User: What is the target, and where does the binder sit?

Model: It is a bacteriocin immunity protein from Ligilactobacillus salivarius. A two-helix minibinder lies across its helices and an adjoining loop. All structures and binding effects here are computed, not measured.

User: The target sequence is: MENKEELATKLLNVSLKAINDKELNLEEKSVVYILINKILTIGYENAMGELLHEEKFYEGFGFTYNYPTLVTKFLMSNYFNEIREILNGGEK

The starting binder is: MSKKKKKKKKKLLKAAAKLLYNFQKRISELKRKSSGKGISKEELKEAIESFETKMKQIKKELDKI

Computed backbone of the complex, before any changes:
Amino acid sequence: MENKEELATKLLNVSLKAINDKELNLEEKSVVYILINKILTIGYENAMGELLHEEKFYEGFGFTYNYPTLVTKFLMSNYFNEIREILNGGEK
Amino acid sequence: MSKKKKKKKKKLLKAAAKLLYNFQKRISELKRKSSGKGISKEELKEAIESFETKMKQIKKELDKI
Repeated sequence: MENKEELATKLLNVSLKAINDKELNLEEKSVVYILINKILTIGYENAMGELLHEEKFYEGFGFTYNYPTLVTKFLMSNYFNEIREILNGGEK
Repeated sequence: MSKKKKKKKKKLLKAAAKLLYNFQKRISELKRKSSGKGISKEELKEAIESFETKMKQIKKELDKI
């Protein structure tokens, strides 16, 4: 309950870092914001499963070229690393 | 932190989560509208700027608590 609120606060702070990041393009920012919403609404494992399928991630999708490249870049990013640390921090 | 401040913080966090949800739905709408041509650069920028402006406002209110 308070653990969930604390985790939500930490995840929302990741979105705030992306807001201030001049190195992210618009599509990269949207992946961060959308993934954080999915983690908050359907949980981490479900959110990650949807990330791998563009039509699930965007819900009712048309085509986006280079989606695998976009996902790969996000998975290598400090944003994904921080999200994992937030969710694993209570286990460490 | 007082009970009143704790309630205000929860309300602000709920509003931030709602902004994230509405952003996702807006992007989904724009992706469907694009029919595989990619989201209009102008519409994507507008959606992101609207979300970021509102989220910054919530952050400012949270910092006051």

Mutated residues are always the binder's, and the residues they touch are the target's. Each mutant is built on, and compared with, the best design so far.

Phe51 rests on Tyr33, Met55 on Ile19, and Glu52 touches both, with a hydrogen bond to Tyr33 and a salt bridge to Lys29. Should I worry about F51Y, E52K and M55I?

Model: Yes, predicted binding is far worse, with no reliable pose. The charge reversal may repel Lys29, though all three mutations could contribute.

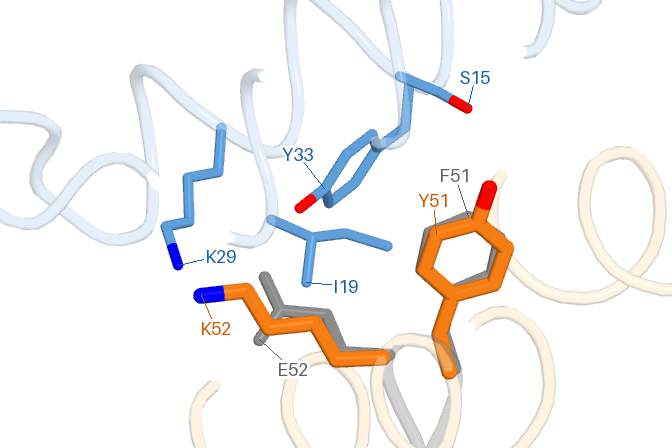
E52K and F51Y near Lys29 and Tyr33, with old side chains gray, new ones orange and target residues blue. In every panel, a dashed line is a polar contact in that particular model; only those that persist from model to model count as bonds in the text.

User: Leu13 touches Glu5. Gln24 lies against Ile34 and Lys38, hydrogen-bonding to Asn37 and Glu59. Do L13F and Q24H weaken or strengthen binding?

Model: They weaken it in the prediction. Phe13 shifts to Thr9 and Leu12, and the binder's Lys10 pairs with Glu5. His24 keeps the Asn37 bond but trades the one to Glu59 for the Phe57 backbone, perhaps a poor exchange.

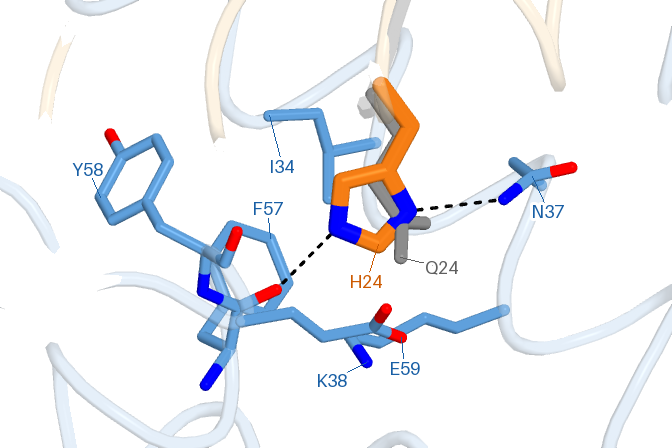
Q24H among Asn37, Phe57 and Glu59.

User: Lys10 touches Glu5, Leu44 meets Leu26 and Glu27, and Met55 meets Ile19. Do K10R, L44R and M55V disrupt association?

Model: Yes, severely in the model, which cannot place the binder confidently. Arginine may suit greasy Leu26 poorly, and valine may fall short of Ile19.

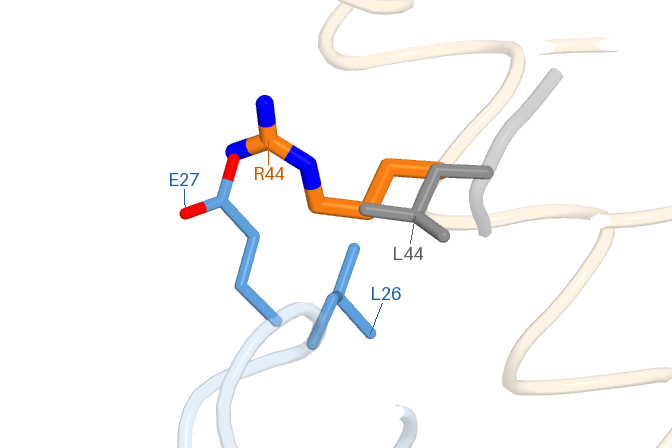
L44R beside Leu26 and Glu27.

User: Gln24 bonds to Asn37 and Glu59, Ile48 lies on Leu26 and Lys29, and Phe51 on Tyr33. Claim: Q24Y, I48K and F51Y make a better binder. Agree?

Model: Disagree; it is predicted to bind far worse, and its position is uncertain. Tyr24 may crowd a polar spot, while Lys48 would bring like charge near Lys29.

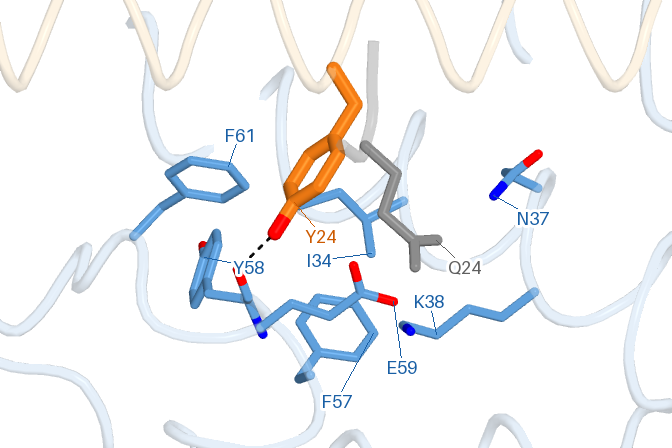
Q24Y near Asn37, Lys38 and Glu59.

User: I'm worried about I48F with F51Y, at those same contacts with Leu26, Lys29 and Tyr33. Should I be?

Model: Yes, modelled binding drops sharply, and no dependable pose emerges. Both side chains grow, so crowding is plausible.

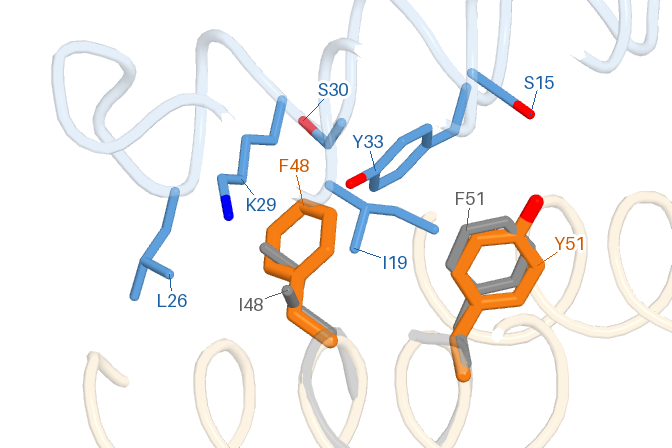
I48F and F51Y facing Leu26, Lys29 and Tyr33.

User: Ser28 hydrogen-bonds to the Tyr58 backbone, near Gln24's bonds to Asn37 and Glu59. Do Q24M and S28D weaken or strengthen binding?

Model: They are expected to weaken it greatly, leaving the pose unresolved. Methionine cannot replace the amide's hydrogen bonds, and aspartate may repel Glu59.

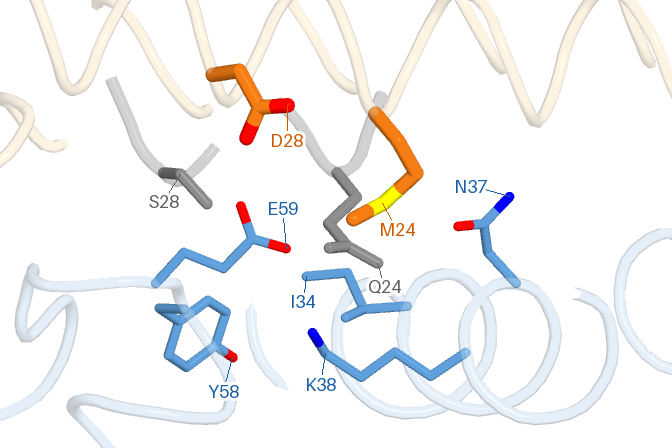
Q24M and S28D near Asn37, Tyr58 and Glu59.

User: Leu13 meets Glu5, and Leu44 meets Leu26 and Glu27. Do L13Q and L44I disrupt association?

Model: Yes, badly, in a prediction with no trustworthy pose. The original contacts don't explain so large a loss.

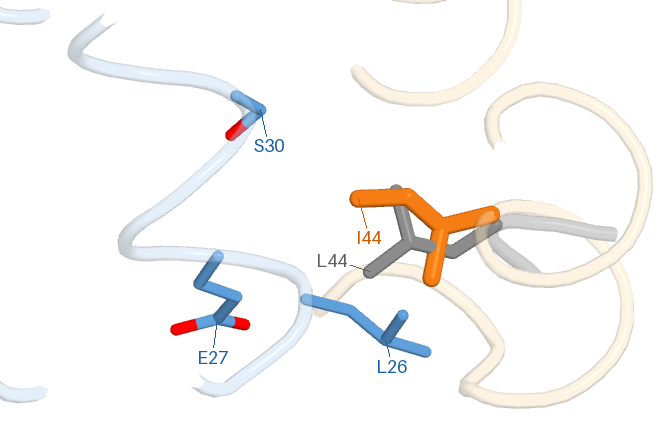
L44I beside Leu26, Glu27 and Ser30.

User: Lys10 touches Glu5, and Ala16 sits against Leu12. Claim: the K10E, A16V mutant binds better. Agree?

Model: Disagree; computed binding is much poorer, with no convincing placement. Glutamate may repel Glu5, and valine may need more room than alanine.

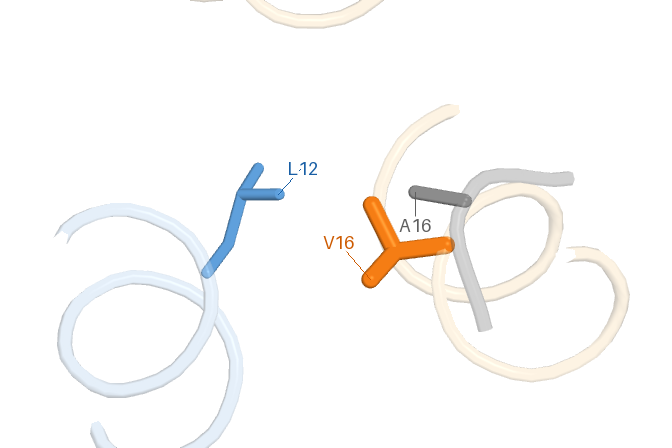
A16V opposite Leu12.

User: Leu13 touches Glu5, while Leu20 spans Leu12, Tyr33 and Asn37. Might L13F and L20I wreck binding?

Model: Yes, it is predicted to fall steeply, and the pose is doubtful. L13F kept a pose when paired with Q24H, so suspicion falls on Ile20, which branches close to the backbone, or on the combination.

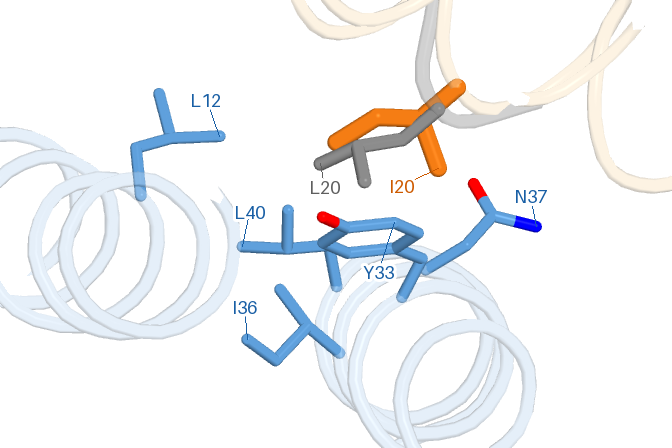
L20I near Leu12, Tyr33 and Asn37.

User: Lys31 forms a salt bridge with Glu54, bonds to Thr64 and lies on Tyr58 and Phe61. Gly38, in the binder's loop, grazes Phe63. Do K31G and G38P weaken or strengthen binding?

Model: They strengthen it in the prediction, and this becomes the best design so far. Gly31 only brushes Phe61, but Pro38 settles on Phe63 and Tyr65, and the binder's Ile39 and Leu44 also reach Phe63. Covering these aromatic rings may outweigh the lost polar contacts, though neither mutation can be credited alone.

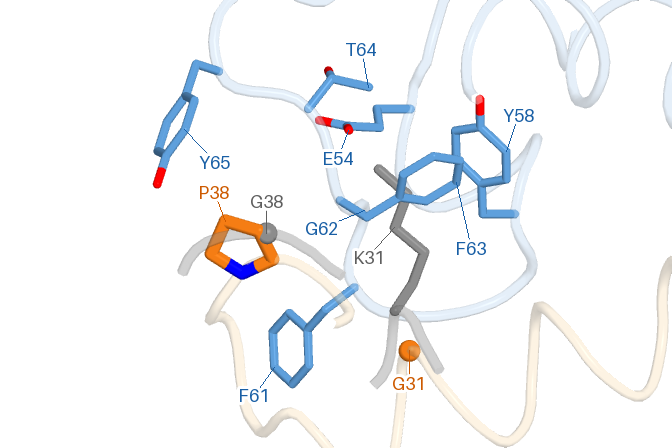
K31G and G38P near Phe61, Phe63 and Tyr65.

User: With those carried forward, Lys9 skims Glu5 and Thr9, Phe23 nestles among Ser30, Tyr33 and Ile34, and Lys59 touches Leu16. Do K9G, F23R and K59H disrupt association?

Model: Yes, heavily in the model, with no reliable pose. Arg23 would put charge on a largely hydrophobic patch, and Gly9 may loosen the binder's helix.

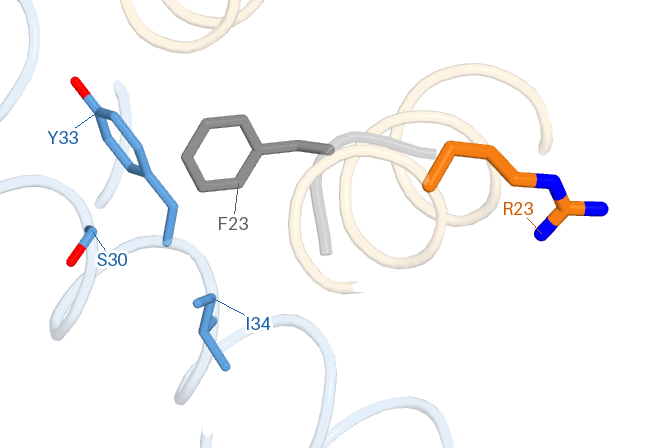
F23R against Ser30, Tyr33 and Ile34.

User: Lys37 brushes Gly62, Leu44 touches Leu26, Glu27 and Phe63, and Met55 touches Leu12 and Ile19. Claim: K37L, L44F and M55Y improve binding. Agree?

Model: Disagree; predicted binding is far worse. Leu37 grazes Phe61, Phe44 adds Ser30, and Tyr55 bonds to Ser15 while touching Leu16 and Ile19. Yet the binder's Pro38 leaves Phe63 and its Ala16 leaves Leu12, so the larger rings may shift the fit.

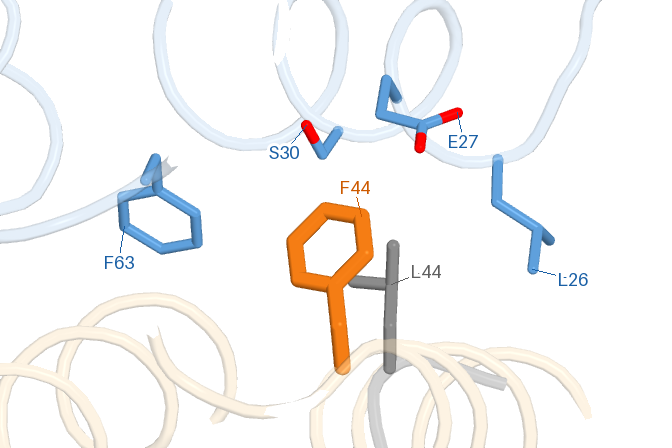
L44F among Leu26, Ser30 and Phe63.

User: Lys10 now just skims Glu5, and Leu20 rests on Tyr33 and Asn37. Should I worry about K10R with L20R?

Model: Yes, computed binding is much weaker, with the placement uncertain. The contacts don't reveal which arginine is responsible, or whether it takes both.

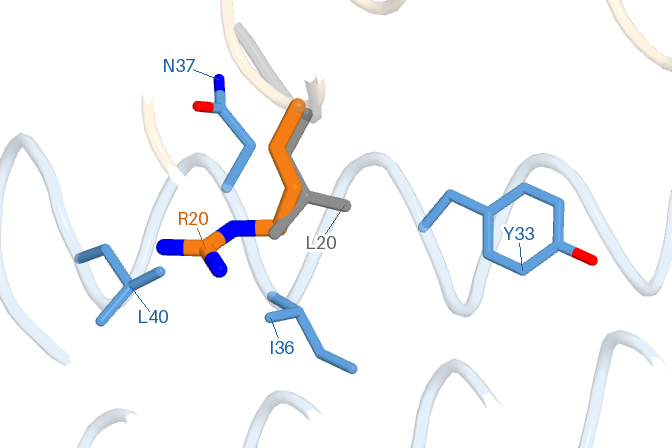
L20R near Tyr33, Asn37 and Leu40.

User: Leu20 and Phe23 both touch Tyr33, with Phe23 also on Ser30 and Ile34. Do L20I and F23P weaken or strengthen binding?

Model: They should weaken it drastically, by a prediction that yields no firm pose. Proline removes the aromatic ring and probably kinks the helix.

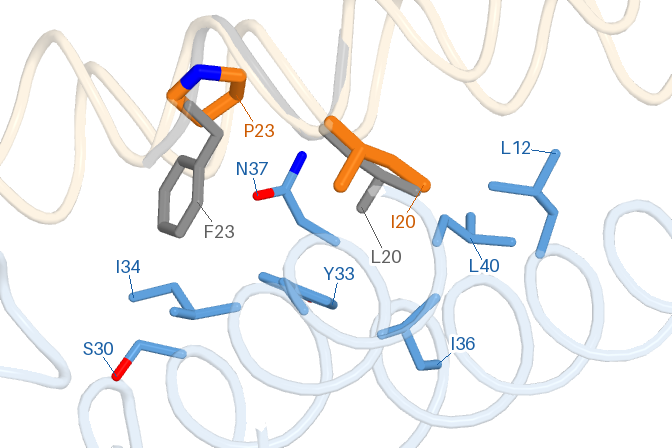
L20I and F23P opposite Tyr33, Ile34 and Asn37.

User: Glu52 pairs with Lys29 and bonds to Tyr33, while Met55 covers Leu12 and Ile19. Do E52R and M55F disrupt association?

Model: Yes, strongly in the model, leaving no credible pose. Positive charge again faces Lys29, and a rigid ring may fit less well than flexible methionine.

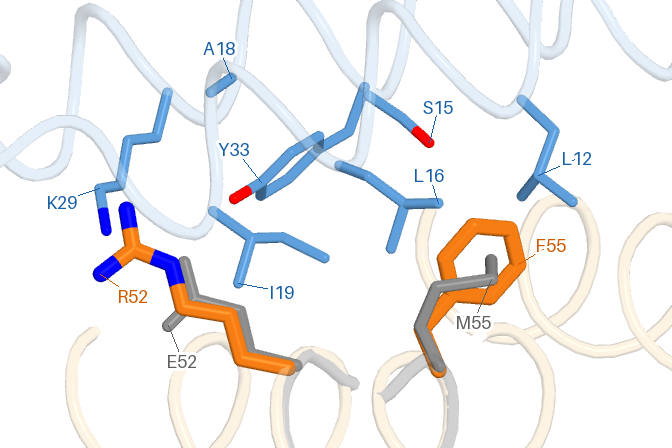
E52R and M55F near Ile19, Lys29 and Tyr33.

User: Ile39 lies on Phe63, Phe51 on Tyr33, and Glu52 holds Lys29 and Tyr33. Claim: I39V, F51D and E52W give a better binder. Agree?

Model: Disagree; it is expected to bind far worse, with an unsettled pose. Losing both the salt bridge and the ring against Tyr33 is a likely cause.

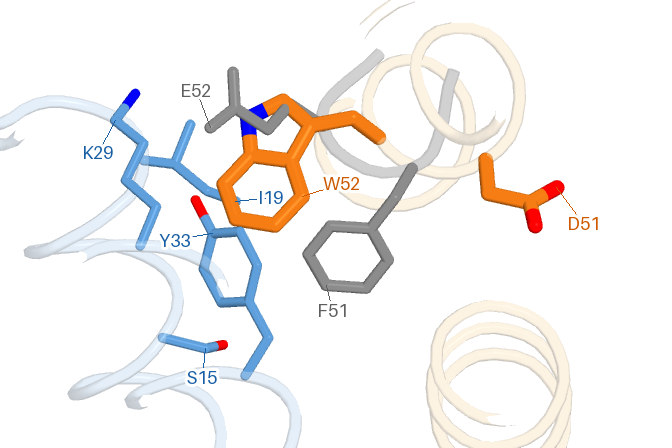
E52W and F51D beside Lys29 and Tyr33.

User: Lys9 skims Glu5 and Thr9, Leu20 rests on Tyr33 and Asn37, and Lys56 on Ile19. I'm worried K9R, L20R and K56L might wreck binding. Should I be?

Model: No, predicted binding improves, making this the best design so far. Arg9 forms a salt bridge with Glu5 and bonds to Thr9, Arg20 lies on Asn37 and Leu40, and Leu56 offers Ile19 a nonpolar partner. These gains apparently outweigh lost contacts from the binder's Ala16, Tyr21 and Pro38. L20R fared badly alongside K10R, so its companions seem to matter.

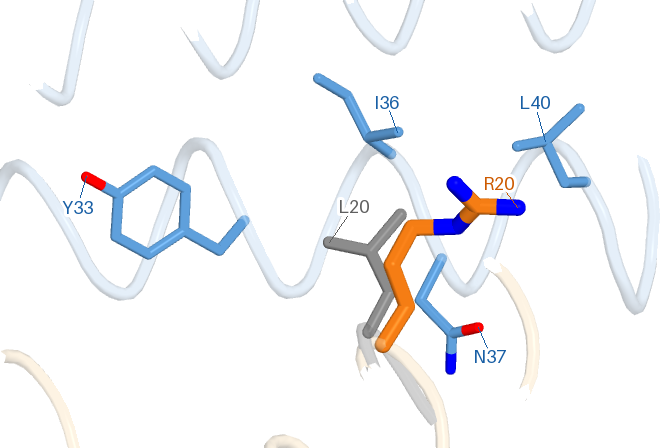
L20R beside Asn37 and Leu40.

User: Keeping those three, Phe23 meets Ser30, Tyr33 and Ile34, Ser28 bonds to the Tyr58 backbone, and Ile39 meets Phe63. Do F23M, S28N and I39L weaken or strengthen binding?

Model: They weaken it greatly in the prediction, and the pose is unreliable. These modest swaps may spoil a fit that needs a flat ring at 23 or a small side chain at 28.

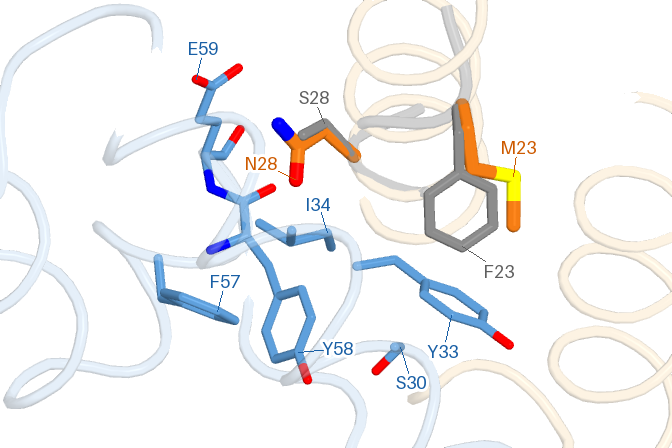
F23M and S28N near Tyr33, Ile34 and Tyr58.

User: Ile48 touches Leu26 and Lys29, Phe51 touches Tyr33, and Leu62 grazes Leu12. Do I48L, F51Y and L62I disrupt association?

Model: Yes, severely in the model, without a dependable pose. Every mutant containing F51Y fares badly, suggesting the extra hydroxyl fits poorly, though it never appears alone.

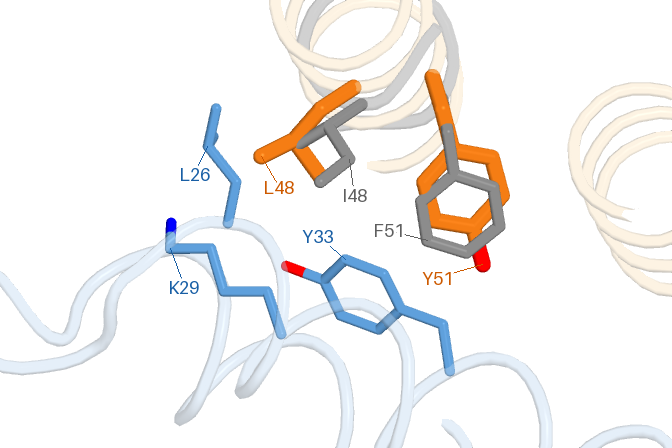
I48L and F51Y facing Leu26, Lys29 and Tyr33.

User: Which design comes out best overall?

Model: The one carrying K9R, L20R, K31G, G38P and K56L, with a confidently modelled interface and far better predicted binding than the start: MSKKKKKKRKKLLKAAAKLRYNFQKRISELGRKSSGKPISKEELKEAIESFETKMLQIKKELDKI

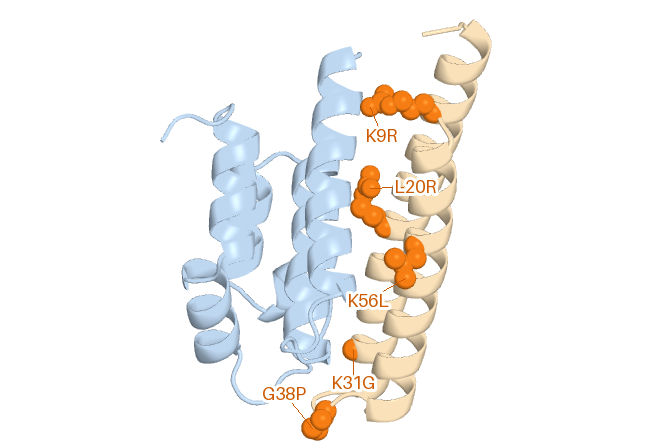
The final complex, with the target pale blue, the binder pale orange and changed side chains as orange spheres.

User: So what does this target want from a binder?

Model: The predictions favor a hydrophobic core: binder Phe23 and Phe51 around the target's Tyr33, Leu44 and Ile48 on Leu26, Met55 and Leu56 on Ile19, and Ile27 and Ile39 on Phe63. They also favor matched polar partners: binder Glu52 for the target's Lys29 and Tyr33, Gln24 for Asn37 and Glu59, a small Ser28 for the Tyr58 backbone, and Arg9 for Glu5. Binder position 31 can give up its side chain, at least alongside Pro38, and position 20 accepts arginine in some combinations.

They argue against positive charge facing the target's Lys29, replacing the binder's Phe23, Gln24 or Phe51, and bulky rings at binder positions 44, 48 and 55. Because mutations always come in groups, each single-position preference remains an inference.